Binding a PadR-family regulator with a helical minibinder

The site on this putative PadR family transcriptional regulator from Actinomycetes posed a mixed chemical problem. Its helices presented tyrosine rings beside glycines, where a partner had only backbone to lie against, while the neighbouring strands and loop presented a tryptophan, a proline and basic side chains. A 63-residue minibinder had to span both surfaces. All structures and outcomes here were computed rather than measured, so experiments might tell a different story.

The target sequence: MADQTWPGDWLRGPLVLAVMRILLDGPTYGYAIGTRLEEAGLGSIKGGTLYPLLSRLDASGLVVTQWEQGEGGPGRKYFELTPEGRADFAARSAQWCEFARLTTTFIGEAGS

The starting binder: SIQKLIDEFAQQYVAYEQAGNKKGIEFVDDMLDSAIKDRSEEEKKEIKAEFKRRIAEVRAAAQ

Predicted starting complex, target first:
């Protein structure tokens, strides 16, 4: 199991992209996003970290929320990418992947 | 609004509680703490008291 803790400043940049990548697979709720991030090896991401991120995506129009009322029970809030969110993910993820590729290559030169 | 946020978090809390999902409950508690982190200690106390009261109401309505 890849149960690792990464430096927090390493996650600041790519965490939003990882969340949006998860939402590409369909609408889901915040706890499930946290579970998927942990399964991907990004560590145990708490609700206090994810809530402001998801709120900001909602405020920016990149995500919408939907309330799903339970059958005679409590409801849940689902998050879904907007068309704008999918376009933003496509552009920013491509840029991030190129940055990560270049950075990894450059840093790795010290070890050869 | 803060009242809407309290209601939504209380409903999610009860949903995880009913599923026996302790990690989900902790996730909601963390979300509330983050949402109110910049409020005064007095406001935080009031919000948390209302949150607990709303949880009890949601529990009762789910009977």
């Amino acid at each position: 199991m890849a149960d690792q803790t990464w430096p927090g400043d390493w996650l600041r940049g790519p965490l939003v992209l990882a969340v949006m990548r998860i939402l590409l697979d369909g609408p889901t709720y915040g706890y499930a996003i946290g579970t998927r991030l942990e399964e991907a090896g990004l560590g145990s991401i708490k609700g206090g970290t994810l809530y402001p991120l998801l709120s900001r995506l909602d405020a920016s129009g990149l995500v919408v929320t939907q309330w799903e009322q339970g059958e005679g029970g409590p409801g849940r809030k689902y998050f879904e990418l907007t068309p704008e969110g999918r376009a933003d993910f496509a552009a920013r993820s491509a840029q991030w992947c190129e940055f990560a590729r270049l950075t990894t290559t450059f840093i790795g030169e010290a070890g050869s | 609004s803060i009242q809407k946020l309290i209601d939504e978090f209380a409903q999610q809390y009860v949903a995880y509680e009913q599923a026996g999902n302790k990690k989900g409950i902790e996730f909601v508690d963390d979300m509330l703490d983050s949402a109110i982190k910049d409020r005064s200690e007095e406001e935080k106390k009031e919000i948390k008291a209302e949150f607990k009261r709303r949880i009890a109401e949601v529990r009762a309505a789910a009977q």

Binder helix 1 ran past target Trp67, Pro74, Gly75 and Lys77, while helix 2 covered target Tyr31 and the stretch from Lys46 to Tyr51. Each variant was made from, and compared with, the best design so far, called the reference.

The first variant was Q12G. Binder Gln12, in helix 1, only grazed target Gly75 and Arg76. With this mutation, affinity was predicted to stay put. Gly12 kept a marginal contact with target Gly75, suggesting that the glutamine side chain had contributed little. The starting design remained the reference.

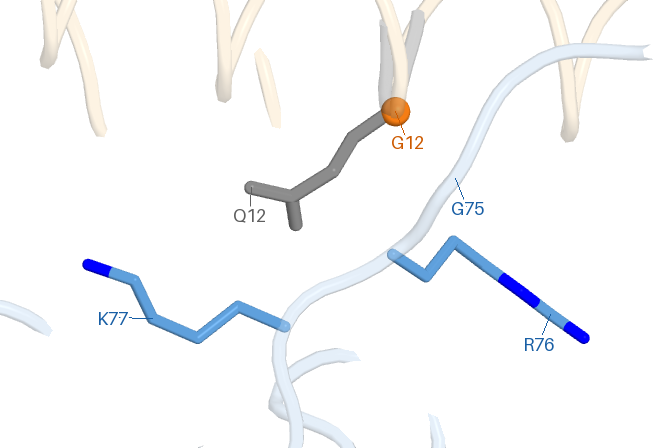
Q12G, with the old side chain in gray, the new residue in orange, and target Gly75, Arg76 and Lys77 in blue. Each close-up shows one of several predicted models, with close polar atoms joined by dashes; the text follows the consensus of the predictions, so the two can differ.

E8Y/D30N altered both interface helices. Binder Glu8 lay against target Trp67 and formed a salt bridge with Lys77, while binder Asp30 rested on target Gly47. The computed effect on affinity was severely detrimental. The variant could not be placed reliably on the target. Loss of the salt bridge was a plausible cause, but the two mutations could not be separated.

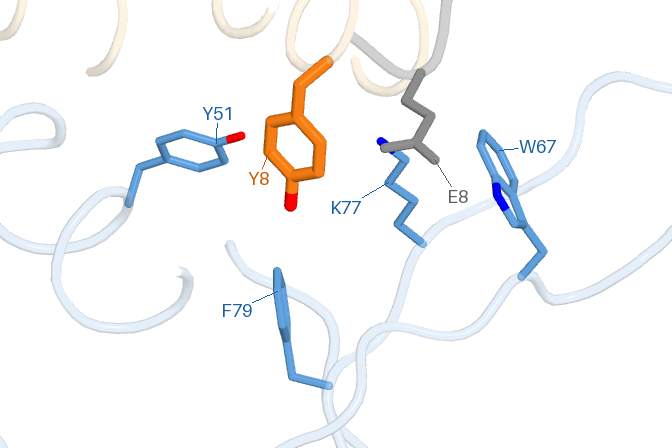
E8Y with target Tyr51, Trp67, Lys77 and Phe79.

V14L/F27V replaced binder Val14, which touched target Pro74, and binder Phe27, whose ring reached from helix 2 to target Gly30, Tyr31, Lys46, Gly47 and Leu50. This variant was predicted to bind far worse. No dependable binding geometry emerged. Valine probably could not cover the surface that the ring had, although the larger Leu14 may have shared the blame.

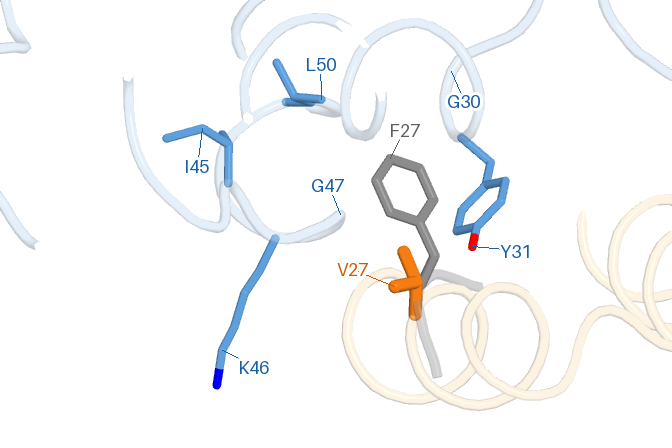
F27V, laid onto the earlier design's pose, with target Gly30, Tyr31, Lys46, Gly47 and Leu50.

A61K fell in helix 3, where binder Ala61 just brushed target Gly72. With lysine there, affinity was expected to remain about the same. Lys61 made no persistent target contact, as would suit a position facing mostly solvent, and the mutation was not kept.

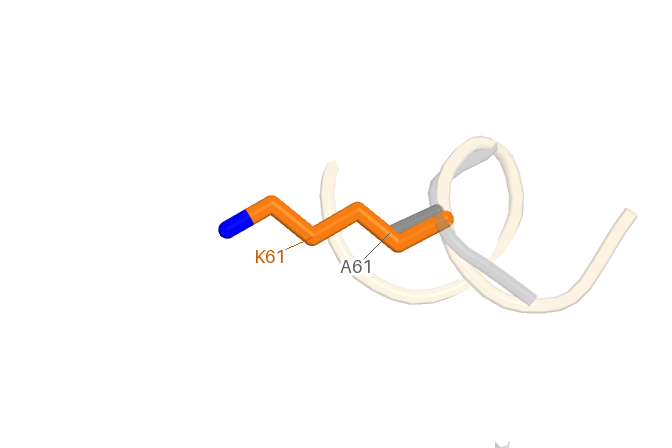
A61K, with no target residue close enough to be drawn.

E8D shortened binder Glu8, the partner of target Trp67 and Lys77, by one methylene. The modelled effect on affinity was detrimental. Asp8 still touched both residues and still formed the salt bridge, so the contacts alone did not explain the loss. Perhaps the shorter side chain reached the lysine with poorer geometry or covered less of the indole.

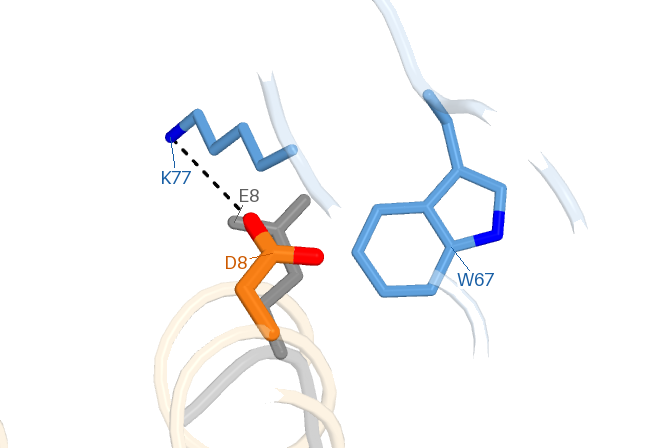
E8D beside target Trp67 and Lys77.

F9L exchanged the ring of binder Phe9, which leaned from helix 1 onto target Tyr51, for a branched aliphatic group. The prediction for this variant was weaker binding. Leu9 had no lasting contact with the target, and binder Leu5 now met the tyrosine instead. Leucine apparently lacked the reach of the ring, and the substitute contact did not make up for it.

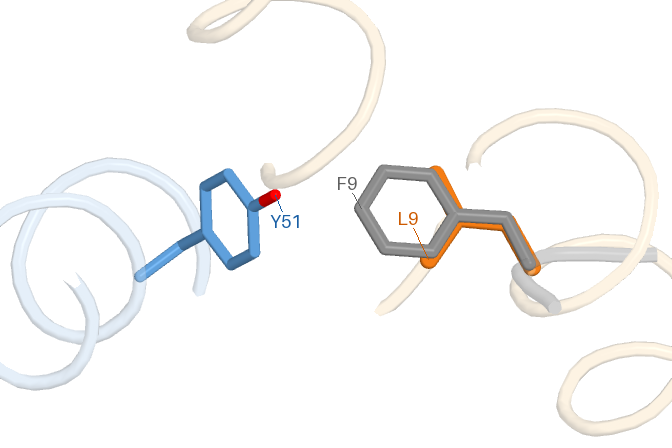
F9L beside target Tyr51.

G24A added a methyl group in helix 2, where binder Gly24 scarcely reached target Tyr31. With this mutation, affinity was predicted to increase. Ala24 settled against that tyrosine, and binder Gln12 and Tyr16 both gained contact with target Arg76. The methyl probably filled a small gap, and alanine may also have steadied the helix, since it favors that conformation much more than glycine does. This variant became the reference.

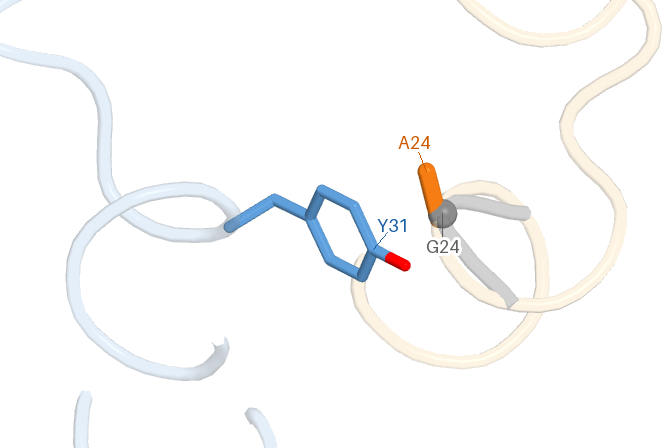
G24A beside target Tyr31.

E8N put a neutral amide in place of binder Glu8, next to target Trp67 and Lys77. Its expected effect on affinity was unfavorable. Asn8 stayed against the tryptophan but had no salt bridge to the lysine, which suggested that touching the ring was not enough at this position.

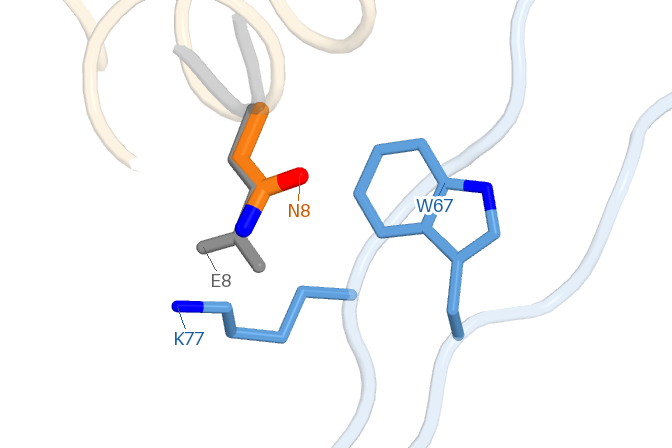
E8N with target Trp67 and Lys77.

A62G trimmed binder Ala62, near the end of helix 3, which had only glancing contact with target Gly72, Gly73 and Pro74. This variant was modelled as binding about as well as the reference. Gly62 had no stable hold on that loop, so those contacts seemed dispensable. The alanine was retained.

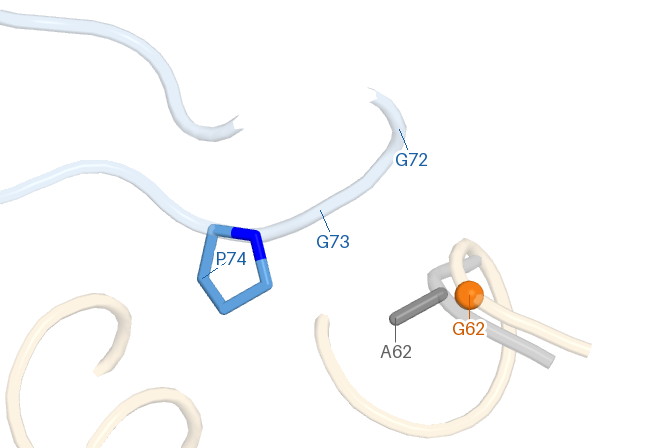
A62G near target Gly72, Gly73 and Pro74.

S34L replaced binder Ser34 in helix 2, which sat on target Gly48 and hydrogen-bonded to its backbone. With leucine there, predicted affinity fell sharply. Leu34 touched target Gly48, Tyr51 and Pro52, but the hydrogen bond was gone, and binder Lys23, Phe27 and Ala35 lost target Tyr31, Lys46 and Tyr51, respectively. Binder Gln12 gained contact with target Trp67 and Lys77, including a bond to the lysine's backbone. The bulkier side chain had probably pushed helix 2 out of its close fit.

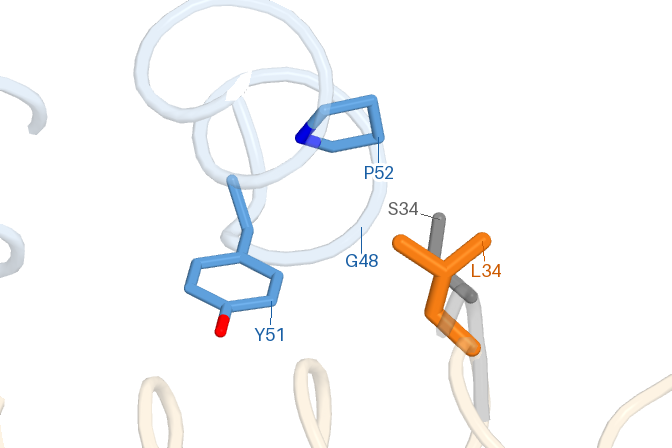
S34L with target Gly48, Tyr51 and Pro52.

D30H/M31V changed adjacent helix 2 residues. Both lay on target Gly47, and binder Met31 also reached target Tyr51. The computed effect on affinity was harmful. His30 and Val31 preserved those contacts, the histidine added target Lys46, and binder Gln12 made the same gains as with S34L. However, binder Phe9, Lys23 and Phe27 lost target Tyr51, Tyr31 and Lys46, respectively. The binder seemed to have shifted, though either mutation could have been responsible.

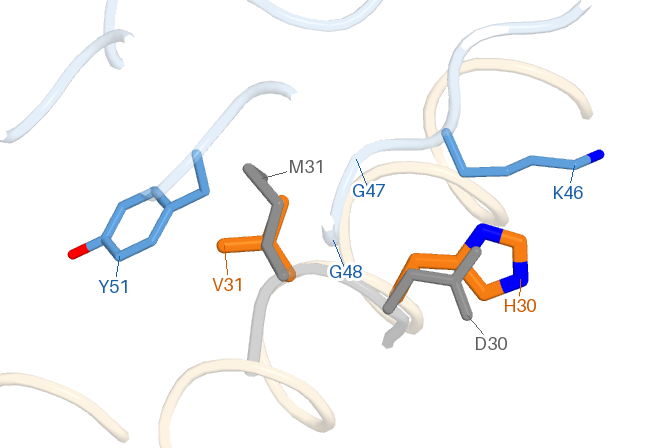
D30H/M31V with target Lys46, Gly47, Gly48 and Tyr51.

K23G removed the side chain of binder Lys23, which lay along target Tyr31 from the start of helix 2. The variant was predicted to bind about the same. Gly23 hardly touched the tyrosine, while binder Gln12 picked up target Trp67. The lysine's contact appeared to be worth little in this setting, and the reference was unchanged.

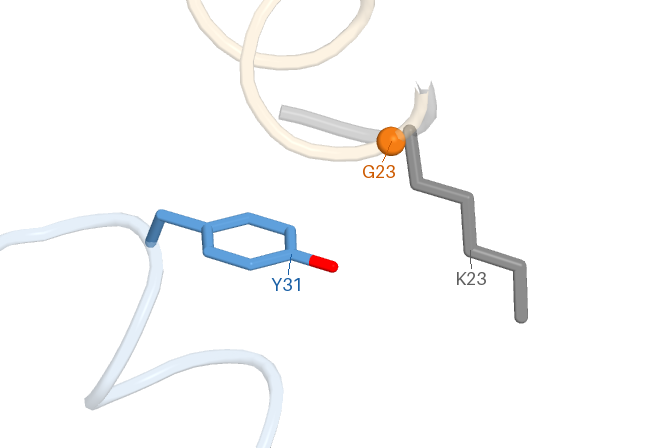
K23G beside target Tyr31.

Q12K introduced a positive charge at binder Gln12, which in the reference rested against target Arg76. With this mutation, affinity was expected to drop steeply. There was no trustworthy pose from which to read contacts. Since glycine had been tolerated here earlier, repulsion from target Arg76 and Lys77 was a likelier cause than loss of the glutamine.

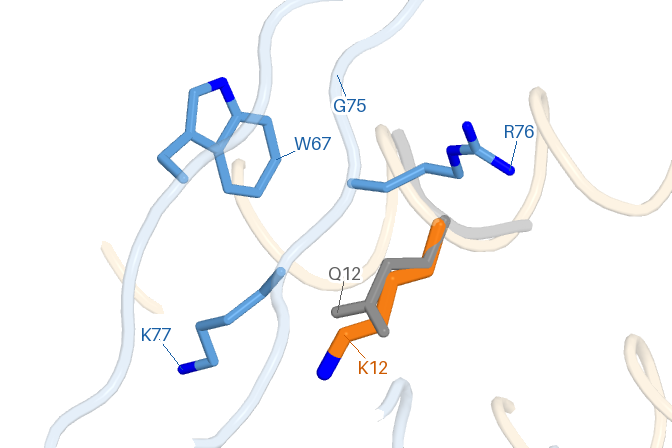
Q12K with target Trp67, Gly75, Arg76 and Lys77.

E8L made binder position 8 hydrophobic, where glutamate had met target Trp67 and paired with Lys77. The predicted effect on affinity was strongly detrimental, and the binder's placement became uncertain. Leucine could in principle suit an indole, but it offered the lysine neither a countercharge nor a polar partner, which may be why it fared worse than aspartate or asparagine.

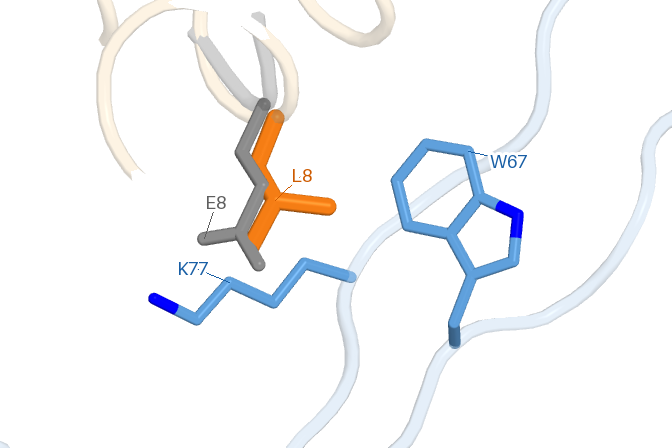
E8L next to target Trp67 and Lys77.

F27K/S34L replaced both the binder ring lying between target Tyr31 and the Lys46 to Leu50 stretch and the serine bonded to target Gly48. This variant was computed to bind much more weakly. It gave no well-defined complex. Burying a charge where the ring had been was probably costly, but S34L alone had already caused a large loss, so the lysine's share was unknown.

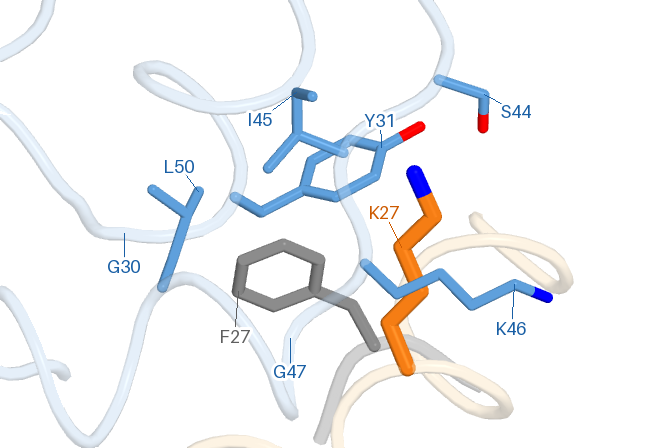
F27K, laid onto the earlier design's pose, with target Gly30, Tyr31, Lys46, Gly47 and Leu50.

Q12E turned the amide of binder Gln12, against target Arg76, into a carboxylate of nearly the same shape. With glutamate there, predicted affinity rose. Glu12 kept the arginine contact and hydrogen-bonded to the backbone of target Lys77. No salt bridge appeared, but the order of glutamate above glutamine and lysine far below suggested that this basic strand favored a negative neighbour. The variant, carrying G24A/Q12E, became the reference.

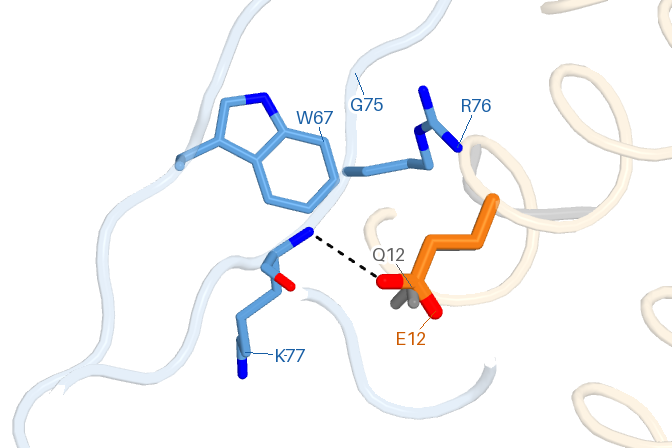
Q12E with target Trp67, Gly75, Arg76 and Lys77.

L5I moved the branch point of binder Leu5, a helix 1 residue at the fringe of target Tyr51. No real effect on affinity was predicted. Ile5 touched the tyrosine just as lightly, so the difference in shape probably went unfelt, and leucine stayed.

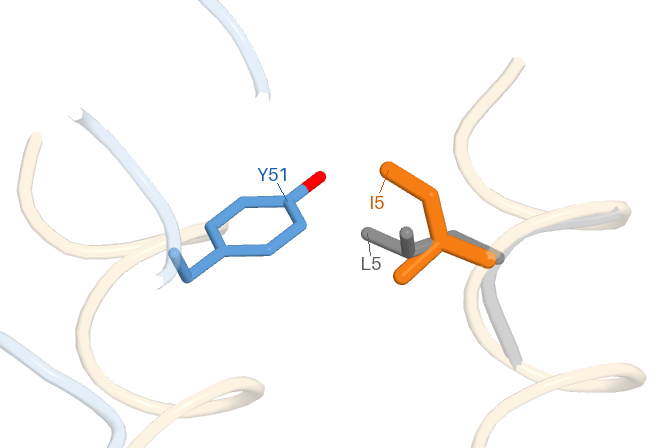
L5I near target Tyr51.

A15H/I25V changed binder Ala15, which touched target Pro74 from helix 1, and binder Ile25, a helix 2 residue with no regular target contact. This variant was predicted to bind better. His15 kept the proline contact and reached target Arg76, forming a hydrogen bond with it. Binder Tyr16 also bonded to that arginine, and binder Val58 in helix 3 met target Pro74. Val25 stayed out of the interface. The contacts pointed toward the histidine, but an indirect effect of the valine could not be excluded. Both mutations entered the reference.

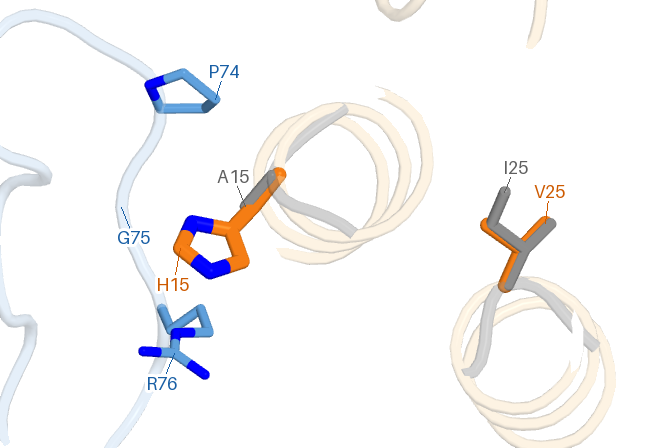
A15H/I25V with target Pro74, Gly75 and Arg76.

F27V, this time alone, removed the binder ring that spanned target Gly30, Tyr31, Lys46, Gly47 and Leu50. The modelled effect on affinity was detrimental. Val27 reached only the tyrosine, and the hydrogen bonds from binder Tyr16 to target Arg76 and from binder Ser34 to target Gly48 disappeared. Binder Met31 and Glu12 gained packing against target Gly30 and Lys77, respectively, and binder His15 bonded to the backbone of target Pro74. These adjustments evidently could not replace a broad ring lying over exposed glycines.

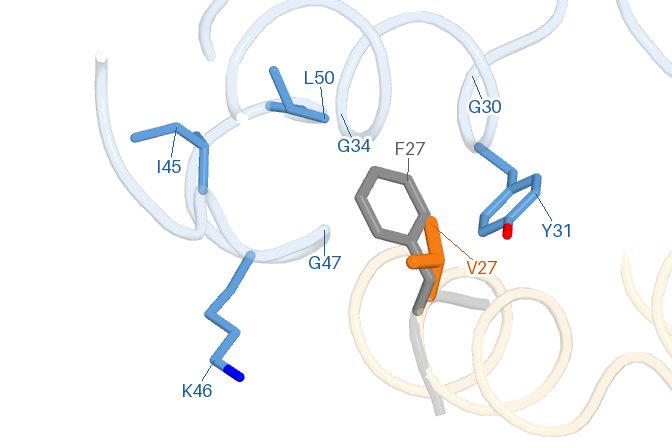
F27V with target Gly30, Tyr31, Lys46, Gly47 and Leu50.

The best design overall carried Q12E/A15H/G24A/I25V. It was predicted to bind far better than the start, with a confidently modelled interface.

Its sequence: SIQKLIDEFAQEYVHYEQAGNKKAVEFVDDMLDSAIKDRSEEEKKEIKAEFKRRIAEVRAAAQ

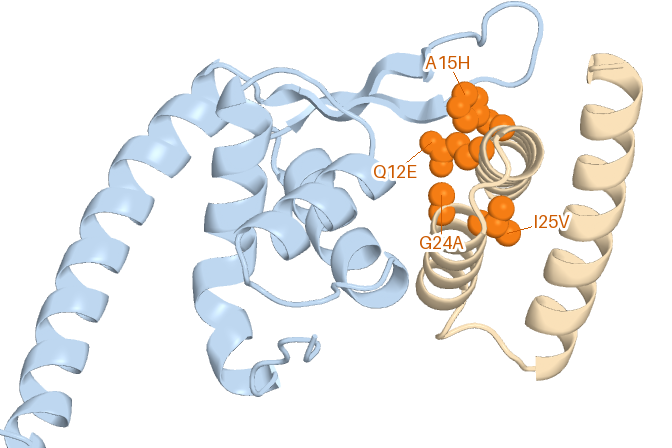
The final complex, with the target in pale blue, the binder in pale orange, and the side chains that differ from the start as orange spheres.

Along the target's strands and loop, the predictions favored acidic and hydrogen-bonding side chains on binder helix 1. Position 8 did best as glutamate, apparently because it had both the length to lie on target Trp67 and the charge to pair with Lys77. Binder position 12 also favored glutamate. Binder His15, introduced together with Val25, joined Tyr16 in bonding to target Arg76. Binder Gln11 contacted target Trp67, Pro74 and Gly75 but was never varied.

Over the target's helices, the predictions favored aromatic rings with small residues at the points of close approach: binder Phe27 across target Gly30, Tyr31 and Gly47, binder Phe9 on target Tyr51, binder Ala24 against target Tyr31, and binder Ser34 bonded to target Gly48. Binder Asp30 and Met31 did better than the histidine and valine pair tried there. The mutations at binder positions 5, 23, 61 and 62 mattered little, although the final salt bridge between binder Lys23 and target Glu38 went untested. The things to avoid in the binder, by these predictions, were a shorter or uncharged residue at 8, a positive charge at 12, smaller aliphatic groups at 9 or 27, and hydrophobic bulk at 34.